# Shaping a nanobody against Acinetobacter TsaB

TsaB is a bacterial protein that helps make threonylcarbamoyladenosine, a modification of tRNA. The target here is the Acinetobacter version, and the site consists mostly of loops, bordered by helix and strand. It offers hydrophobic side chains, some charged and polar ones, and plenty of exposed backbone.

Target sequence: MKLLALESANEQCSVSLINDSQELYFQLDERAKAQTQTILPLTEQALLQTATQLADLTAIAFSRGPGSFSGVRINAAVTQALAWSQDLPVIPVSSLQALAQAAYRLTGLQQVTAVLDARMQEVYIANFCMDDHGIMQAIDEEKLLNYEQATAYCKYKPVGSGSELIKPEHIDSSNISTQISSVIKIQATAQDIAMIARMRAVQQDWVAAEHALPVYLRDDAWKKIPEQGKSN

The binder is a 119-residue nanobody, which starts as: QVQLVESGGGLVQAGGSLRLSCGASGTTDGIHDMGWYRQASGKQRELVASITKRGRKIYADSVKGRFTISRDNAKNTVYLQMNSLKPEDTAVYYCKANRSSPNYRTDYWGQGTQVTVSS

The predicted pose of the binder on its target:
Amino acid sequence: MKLLALESANEQCSVSLINDSQELYFQLDERAKAQTQTILPLTEQALLQTATQLADLTAIAFSRGPGSFSGVRINAAVTQALAWSQDLPVIPVSSLQALAQAAYRLTGLQQVTAVLDARMQEVYIANFCMDDHGIMQAIDEEKLLNYEQATAYCKYKPVGSGSELIKPEHIDSSNISTQISSVIKIQATAQDIAMIARMRAVQQDWVAAEHALPVYLRDDAWKKIPEQGKSN
Amino acid sequence: QVQLVESGGGLVQAGGSLRLSCGASGTTDGIHDMGWYRQASGKQRELVASITKRGRKIYADSVKGRFTISRDNAKNTVYLQMNSLKPEDTAVYYCKANRSSPNYRTDYWGQGTQVTVSS
């Protein structure tokens, strides 16, 4: 079972190719300005270096958001085009889930609150616990919340680009994994997408290529004129 | 809503052939994959073969080279040509179709048709 995973929903771009549980290729491009422009070159390298044809893939996985508006769109569009060309199924993976998976990979935390900076004093947030297969699973809905609401929604150690924007009480910081999570940068990569997608692919939990679409938690709400009642 | 109707099952001698058909009716827009699963007595249901709307085929290893799946999109019908049948192919064969969308996947199942291969 060969899976190709694409990540460009954050400020970085990465590609992973796996055969069952074995990583055959992984490359991360950390350049902040051009990360979405390198997804196709990295994909080509993954296929060439592993002697894999696109048609040999079982599925293509991608981070579907929430995340940067252009990064999420490019990731979905590239995935759709590649998968459509060979009539392959696709596995859309939540960017928040991938972030929680990365927190486990990098720190060993098995319970985290994934928090992404959504700008406009808001965050994307969901709470995660590890299942029996080593995959972080959301225990609640993915939400777009202001900082006060997100602080109240947060159940575990917050991780991700929005983690310092909220201040939850009663988080135990004496654990070594919790201490590590406070000093290292935790970001999802295509490795985390691939890990999640492998378990879904075993169950054929995938969609048709034309449904490689982004998820937008933020719609036109930012364009609305504030209602009367704003004090101060 | 999608209804699936199977036909073509029956009793056949080992080494023989059968052709199963499954027609889809109702709101068939959005159906992407159609295929066949089987369940032998006391066993779990397993994939036999699947075909996409564009013709990509998947077979279980146990039937490769003996079974052929095909599809007529104009009739919303999937076929399974089963050749060189063995007693271990005896099972209830179920037609499956799925509708895919960004938010959910809906699976539809037929009632099943019995295939019995005598030795």

Numbering runs sequentially along each chain, without an antibody numbering scheme. Every structure and every change in binding described here comes from computation, not from lab measurement. Each design makes one mutation in the best design so far and is compared with it. The mutations fall in the nanobody's binding loops, CDR1, CDR2 and CDR3.

## CDR1 and CDR3 along the target's Gln204 to His211 loop

The first mutation is Arg105→Tyr in CDR3, where the arginine hydrogen-bonds to the backbone of target Gln204. Predicted affinity for this variant goes down, so the starting design stays. The variant cannot be placed reliably on the target, perhaps because a stiff ring is hard to accommodate here.

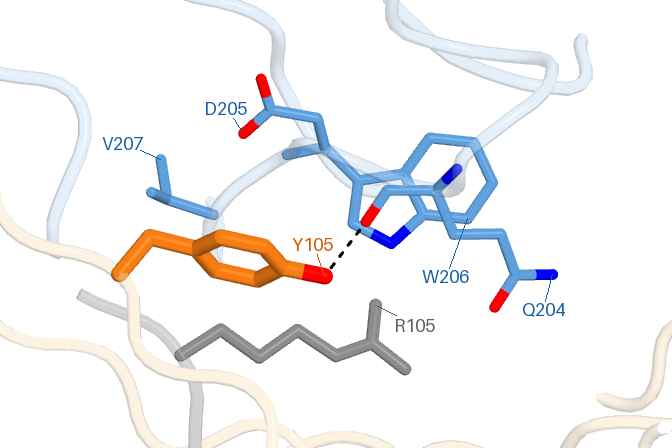
Binder Arg105→Tyr near target Gln204 to Val207, with the old side chain in gray, the new one in orange and target residues in blue. Dashes in these pictures mark polar contacts in a single prediction; the text counts only contacts that most of the models share.

In CDR1, His32→Phe replaces a histidine that rests against target Ala208 and hydrogen-bonds to target Glu210. The computed verdict is a gain in affinity, and the mutation is kept. Phenylalanine nestles against the target's Pro89, Val207 and Ala208, a nonpolar patch that probably suits it better than it suits histidine. Binder Arg56 also gains contact with target Leu88 and hydrogen bonds to the target backbone at Ala55 and Leu57.

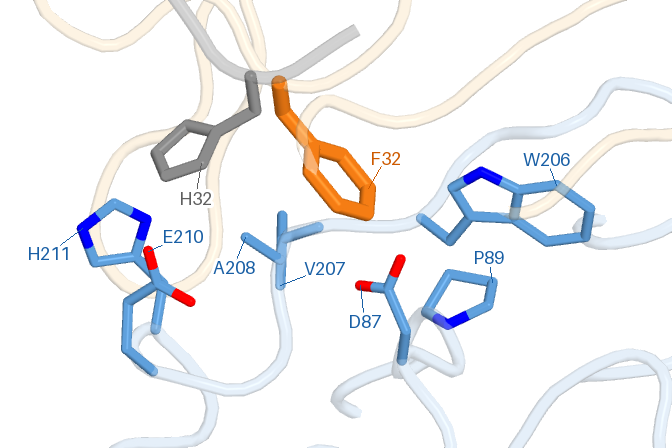
Binder His32→Phe near target Pro89, Val207, Ala208 and Glu210.

Ser101→Arg changes a CDR3 serine whose backbone hydrogen-bonds to target His211. With the best design so far as reference, modelled affinity is roughly maintained, and serine stays. The arginine only grazes target Val207 and His211, so its extra length seems to add little in this setting.

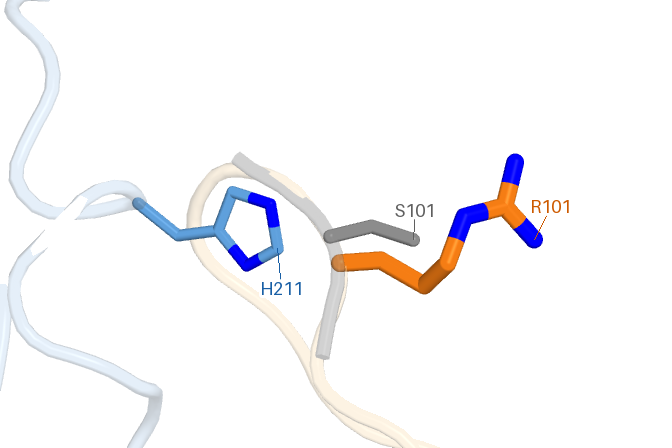
Binder Ser101→Arg beside target His211.

Arg105→Ser shortens a side chain that by now lies against target Asp205 and Trp206 and hydrogen-bonds to the target backbone at Gln204 and Trp206. This variant is predicted to be much the stronger binder, and it is carried forward. Serine keeps the bond to Trp206. Elsewhere, binder Phe32 reaches that same tryptophan, binder Ser50 hydrogen-bonds to target Gln204, and binder Arg54 forms a salt bridge with target Asp87. A small side chain may let the whole nanobody settle closer.

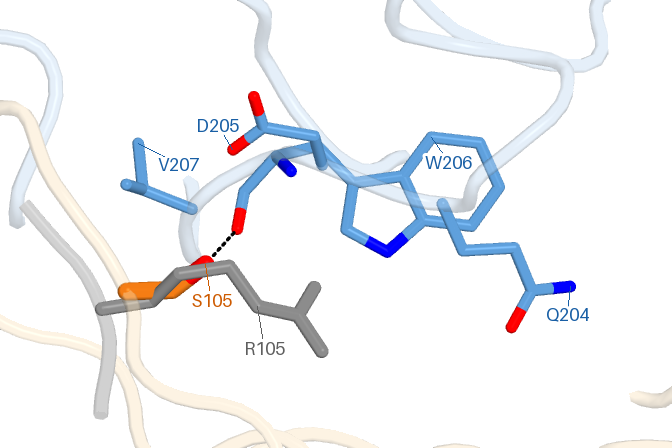
Binder Arg105→Ser near target Gln204, Asp205 and Trp206.

Next is Ser100→Arg in CDR3. The serine touches target Val207 and hydrogen-bonds to target His211 and the backbone of target Ala208. Predicted affinity falls sharply, and the mutation is dropped. No dependable bound structure emerges, but arginine is probably too large for the space that serine fills.

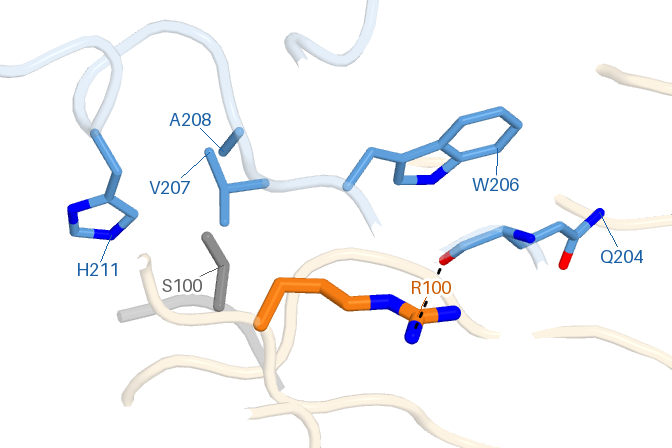
Binder Ser100→Arg near target Val207, Ala208 and His211.

Ser101→Thr adds a methyl group to the neighboring serine, with its backbone bond to target His211. The prediction reads as a loss of affinity, so serine remains. Threonine makes only glancing contact with target Val207 and His211, while binder Arg54 trades its salt bridge to target Asp87 for a backbone hydrogen bond. Branching close to the main chain may disturb the loop.

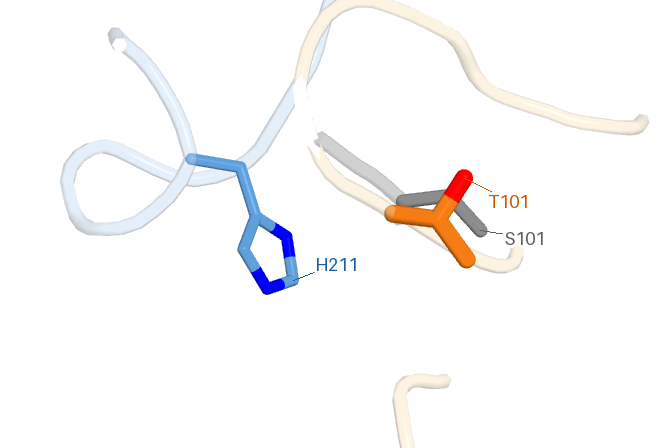
Binder Ser101→Thr beside target His211.

Ser105→Tyr replaces the serine that hydrogen-bonds to the backbone of target Trp206. Relative to the best design so far, computed affinity decreases steeply, and serine is retained. Again, tyrosine here yields no trustworthy placement. Serine outranks arginine and both outrank tyrosine, which suggests a tight space that tolerates flexible bulk better than rigid bulk.

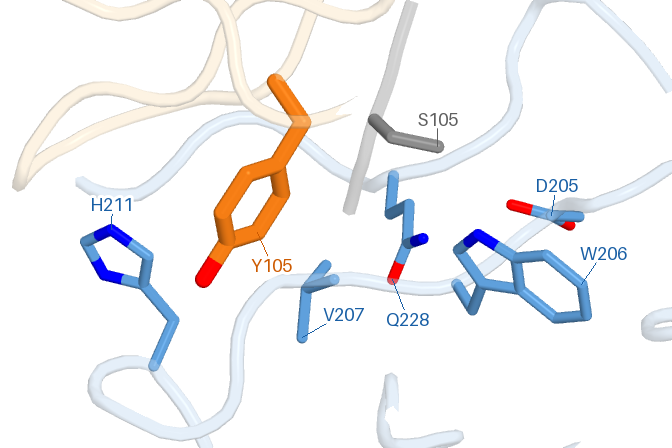
Binder Ser105→Tyr near target Asp205, Trp206, Val207 and His211.

Pro102→Ile alters a CDR3 proline that sits against target His211 and Leu213. The resulting design is expected to be the weaker binder and is set aside. Isoleucine keeps the Leu213 contact but loses His211. Proline's ring probably supplies both a close fit and a useful restraint on the loop.

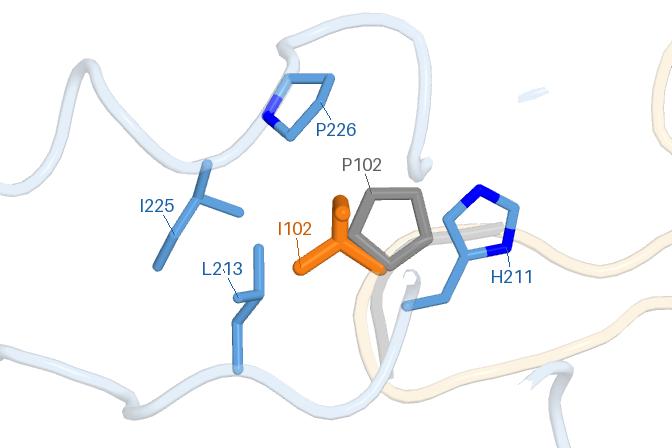
Binder Pro102→Ile near target His211 and Leu213.

## Around the target's Asp87, Pro89 and His211

In CDR2, Arg54→His replaces an arginine that leans on target Trp84 and Asp87, hydrogen-bonding to the backbone of the first and forming a salt bridge with the second. Predicted affinity goes down, so arginine stays. Histidine still touches and hydrogen-bonds to Asp87, but the salt bridge and the Trp84 contacts are gone. It likely lacks both the reach and the steady positive charge.

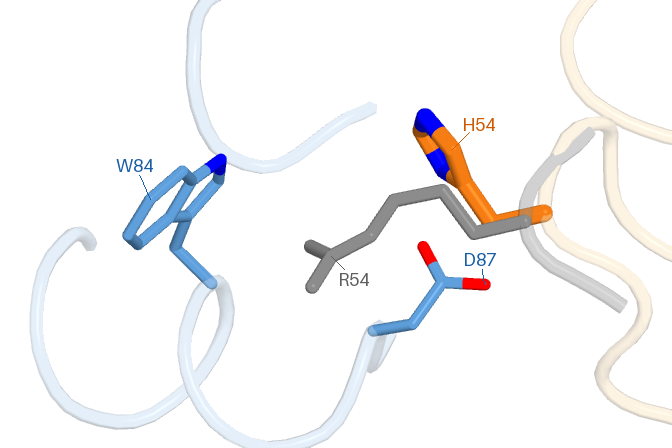
Binder Arg54→His near target Trp84 and Asp87.

Ser101→Arg now returns, in a nanobody that carries Ser105. As before, the backbone of binder Ser101 bonds to target His211. This time the computed call on affinity is up, and the mutation is adopted. The arginine still only brushes target Val207 and His211, though binder Arg54 adds a backbone hydrogen bond to target Asp87. The local contacts do not explain the gain, which may reflect a shift in how the nanobody sits.

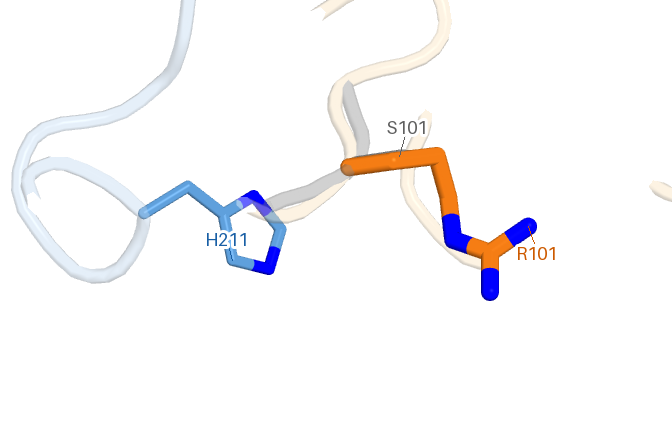
Binder Ser101→Arg next to target His211.

Ser100→Leu puts a hydrophobic side chain where serine meets target Val207 and hydrogen-bonds to target Ala208 and His211. Against the best design so far, modelled affinity decreases greatly, and serine stays. The bound arrangement is too uncertain to read. With both arginine and leucine faring badly, the likely problem is added bulk, the missing hydroxyl or both.

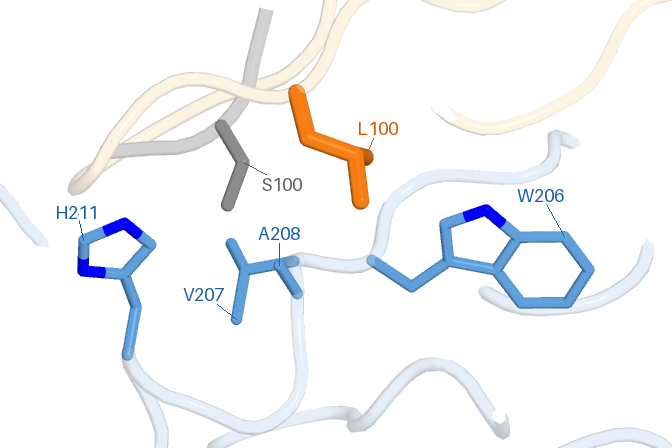
Binder Ser100→Leu near target Val207, Ala208 and His211.

Phe32→Tyr adds a hydroxyl to the CDR1 ring lying against the target's Pro89, Trp206, Val207 and Ala208. The variant is predicted to be neither clearly stronger nor weaker, so phenylalanine remains. Tyrosine covers the same patch, although binder Arg54 loses its backbone bond to target Asp87. The ring appears to be what matters.

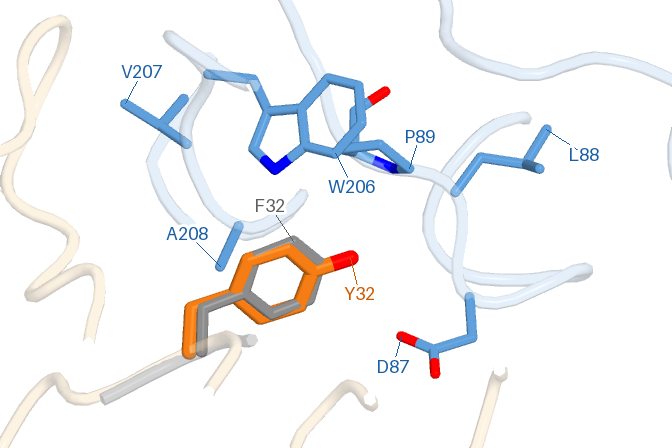
Binder Phe32→Tyr near target Pro89, Trp206, Val207 and Ala208.

## Facing the target's Gln204 and Trp206

Ser50→Pro changes a CDR2 serine that hydrogen-bonds to target Gln204. Predicted affinity drops, and the mutation is left behind. Proline makes no lasting contact with the target. Losing the hydroxyl is a plausible cause, and proline may also strain the local backbone.

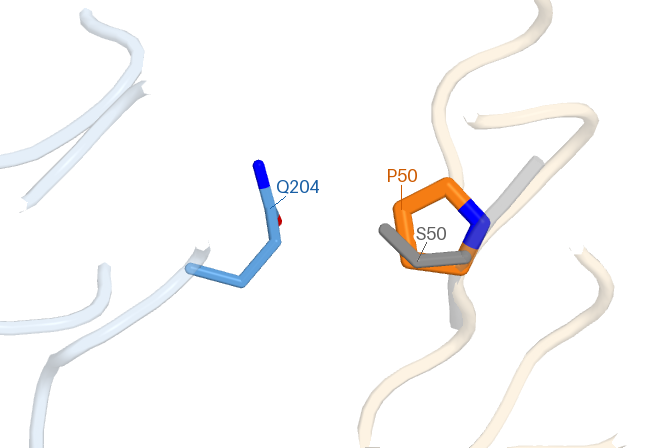
Binder Ser50→Pro beside target Gln204.

In CDR1, Asp33→Thr replaces an aspartate that hydrogen-bonds to target Trp206. The calculation signals higher affinity, making this the best design so far. Threonine keeps that bond, while binder Asn98 loses its bond to the backbone of target Gln204. These contacts do not account for the improvement, but a neutral side chain may be cheaper to bury than a charged one.

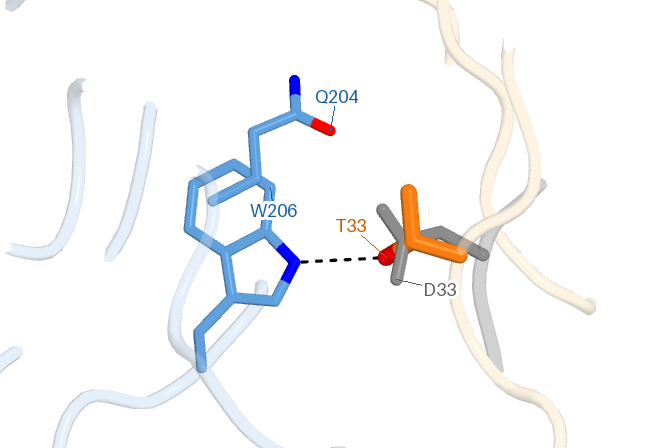
Binder Asp33→Thr near target Gln204 and Trp206.

Thr33→Arg swaps that threonine, bonded to target Trp206, for a long, positive residue. Compared with the best design so far, expected affinity decreases sharply, so threonine stays. Arginine loses the bond and merely skims target Asp87 and Pro89. New contacts appear, including binder Tyr37 with target Gln204, but binder Ser50 lets go of that glutamine, and binder Arg54 loses its salt bridge and backbone bond to Asp87. The bulky residue seems to push the interface out of register.

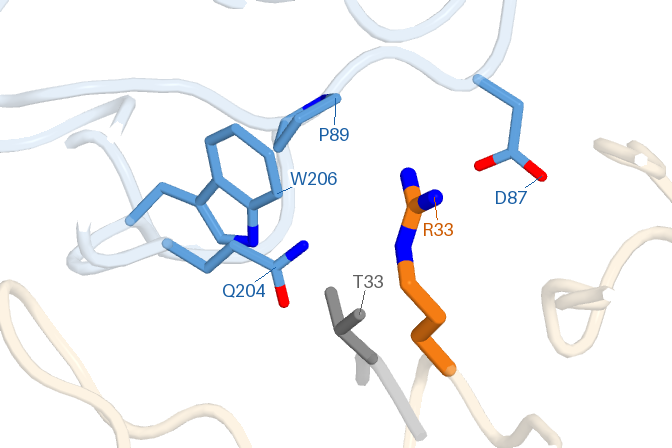
Binder Thr33→Arg near target Asp87, Pro89, Gln204 and Trp206.

## The site's flanks at Asp87 and Leu213

Thr52→Asp alters a CDR2 threonine that hydrogen-bonds to target Asp87. This design is modelled as the weaker binder and is not kept. The new aspartate hardly meets Asp87, and binder Arg54 loses both its backbone bond to that residue and its hold on target Trp84. Binder Asn98 regains its bond to target Gln204, but repulsion between the aspartates probably outweighs it.

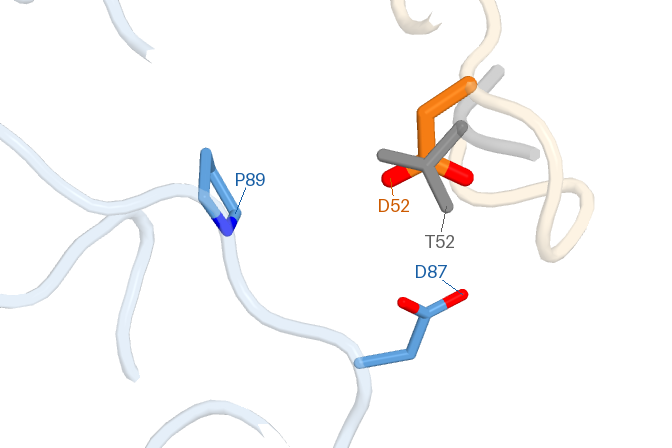
Binder Thr52→Asp near target Asp87 and Pro89.

In CDR3, Asn103→Trp replaces an asparagine that touches target Pro92 and Leu213 and hydrogen-bonds to the target backbone at His211 and Leu213. Predicted affinity stays about the same, and asparagine is retained. Tryptophan bonds to the target backbone at Leu213 and Pro214 and spreads over the target's Leu213, Val215, Ala221, Trp222 and Ile225, while binder Tyr104 meets target Pro226. The added surface may simply offset the lost Pro92 and His211 contacts.

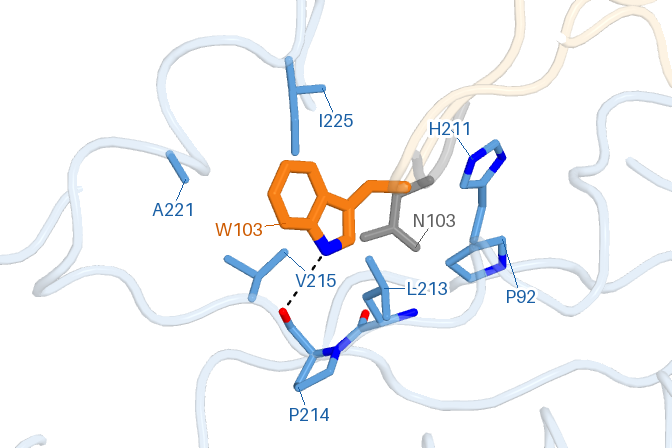
Binder Asn103→Trp near target Pro92, Leu213, Pro214 and Val215.

## The interface as a whole

The best design overall carries His32→Phe, Asp33→Thr, Ser101→Arg and Arg105→Ser. It is predicted to bind far better than the start, and its interface is modelled with confidence.

Final sequence: QVQLVESGGGLVQAGGSLRLSCGASGTTDGIFTMGWYRQASGKQRELVASITKRGRKIYADSVKGRFTISRDNAKNTVYLQMNSLKPEDTAVYYCKANRSRPNYSTDYWGQGTQVTVSS

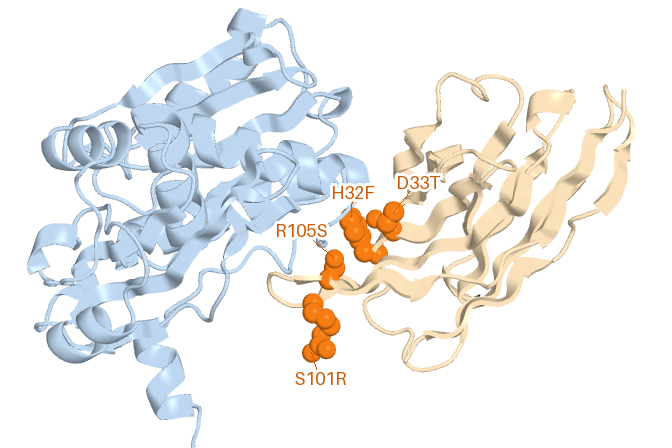
The final complex, with the target in pale blue, the binder in pale orange and the side chains that differ from the start as orange spheres.

Along the target loop from Gln204 to His211, the predictions favor small, neutral hydrogen-bonding residues on the binder: Thr33, Ser50, Ser100 and Ser105. They also favor an aromatic ring, phenylalanine or tyrosine, at binder position 32, over the patch around target Pro89 and Val207. Target Asp87 is best met by binder Thr52 and the long, positive Arg54, and target His211 and Leu213 by binder Pro102.

Binder position 103 accepts asparagine or tryptophan. Arginine at binder position 101, which bonds to target His211 through its backbone in the final model, helps only in the design that already has Ser105.

Above all, the predictions argue against bulky side chains at binder positions 33, 100 and 105. They also disfavor a negative charge at 52, proline at 50, threonine at 101, and giving up the reach of Arg54 or the ring of Pro102.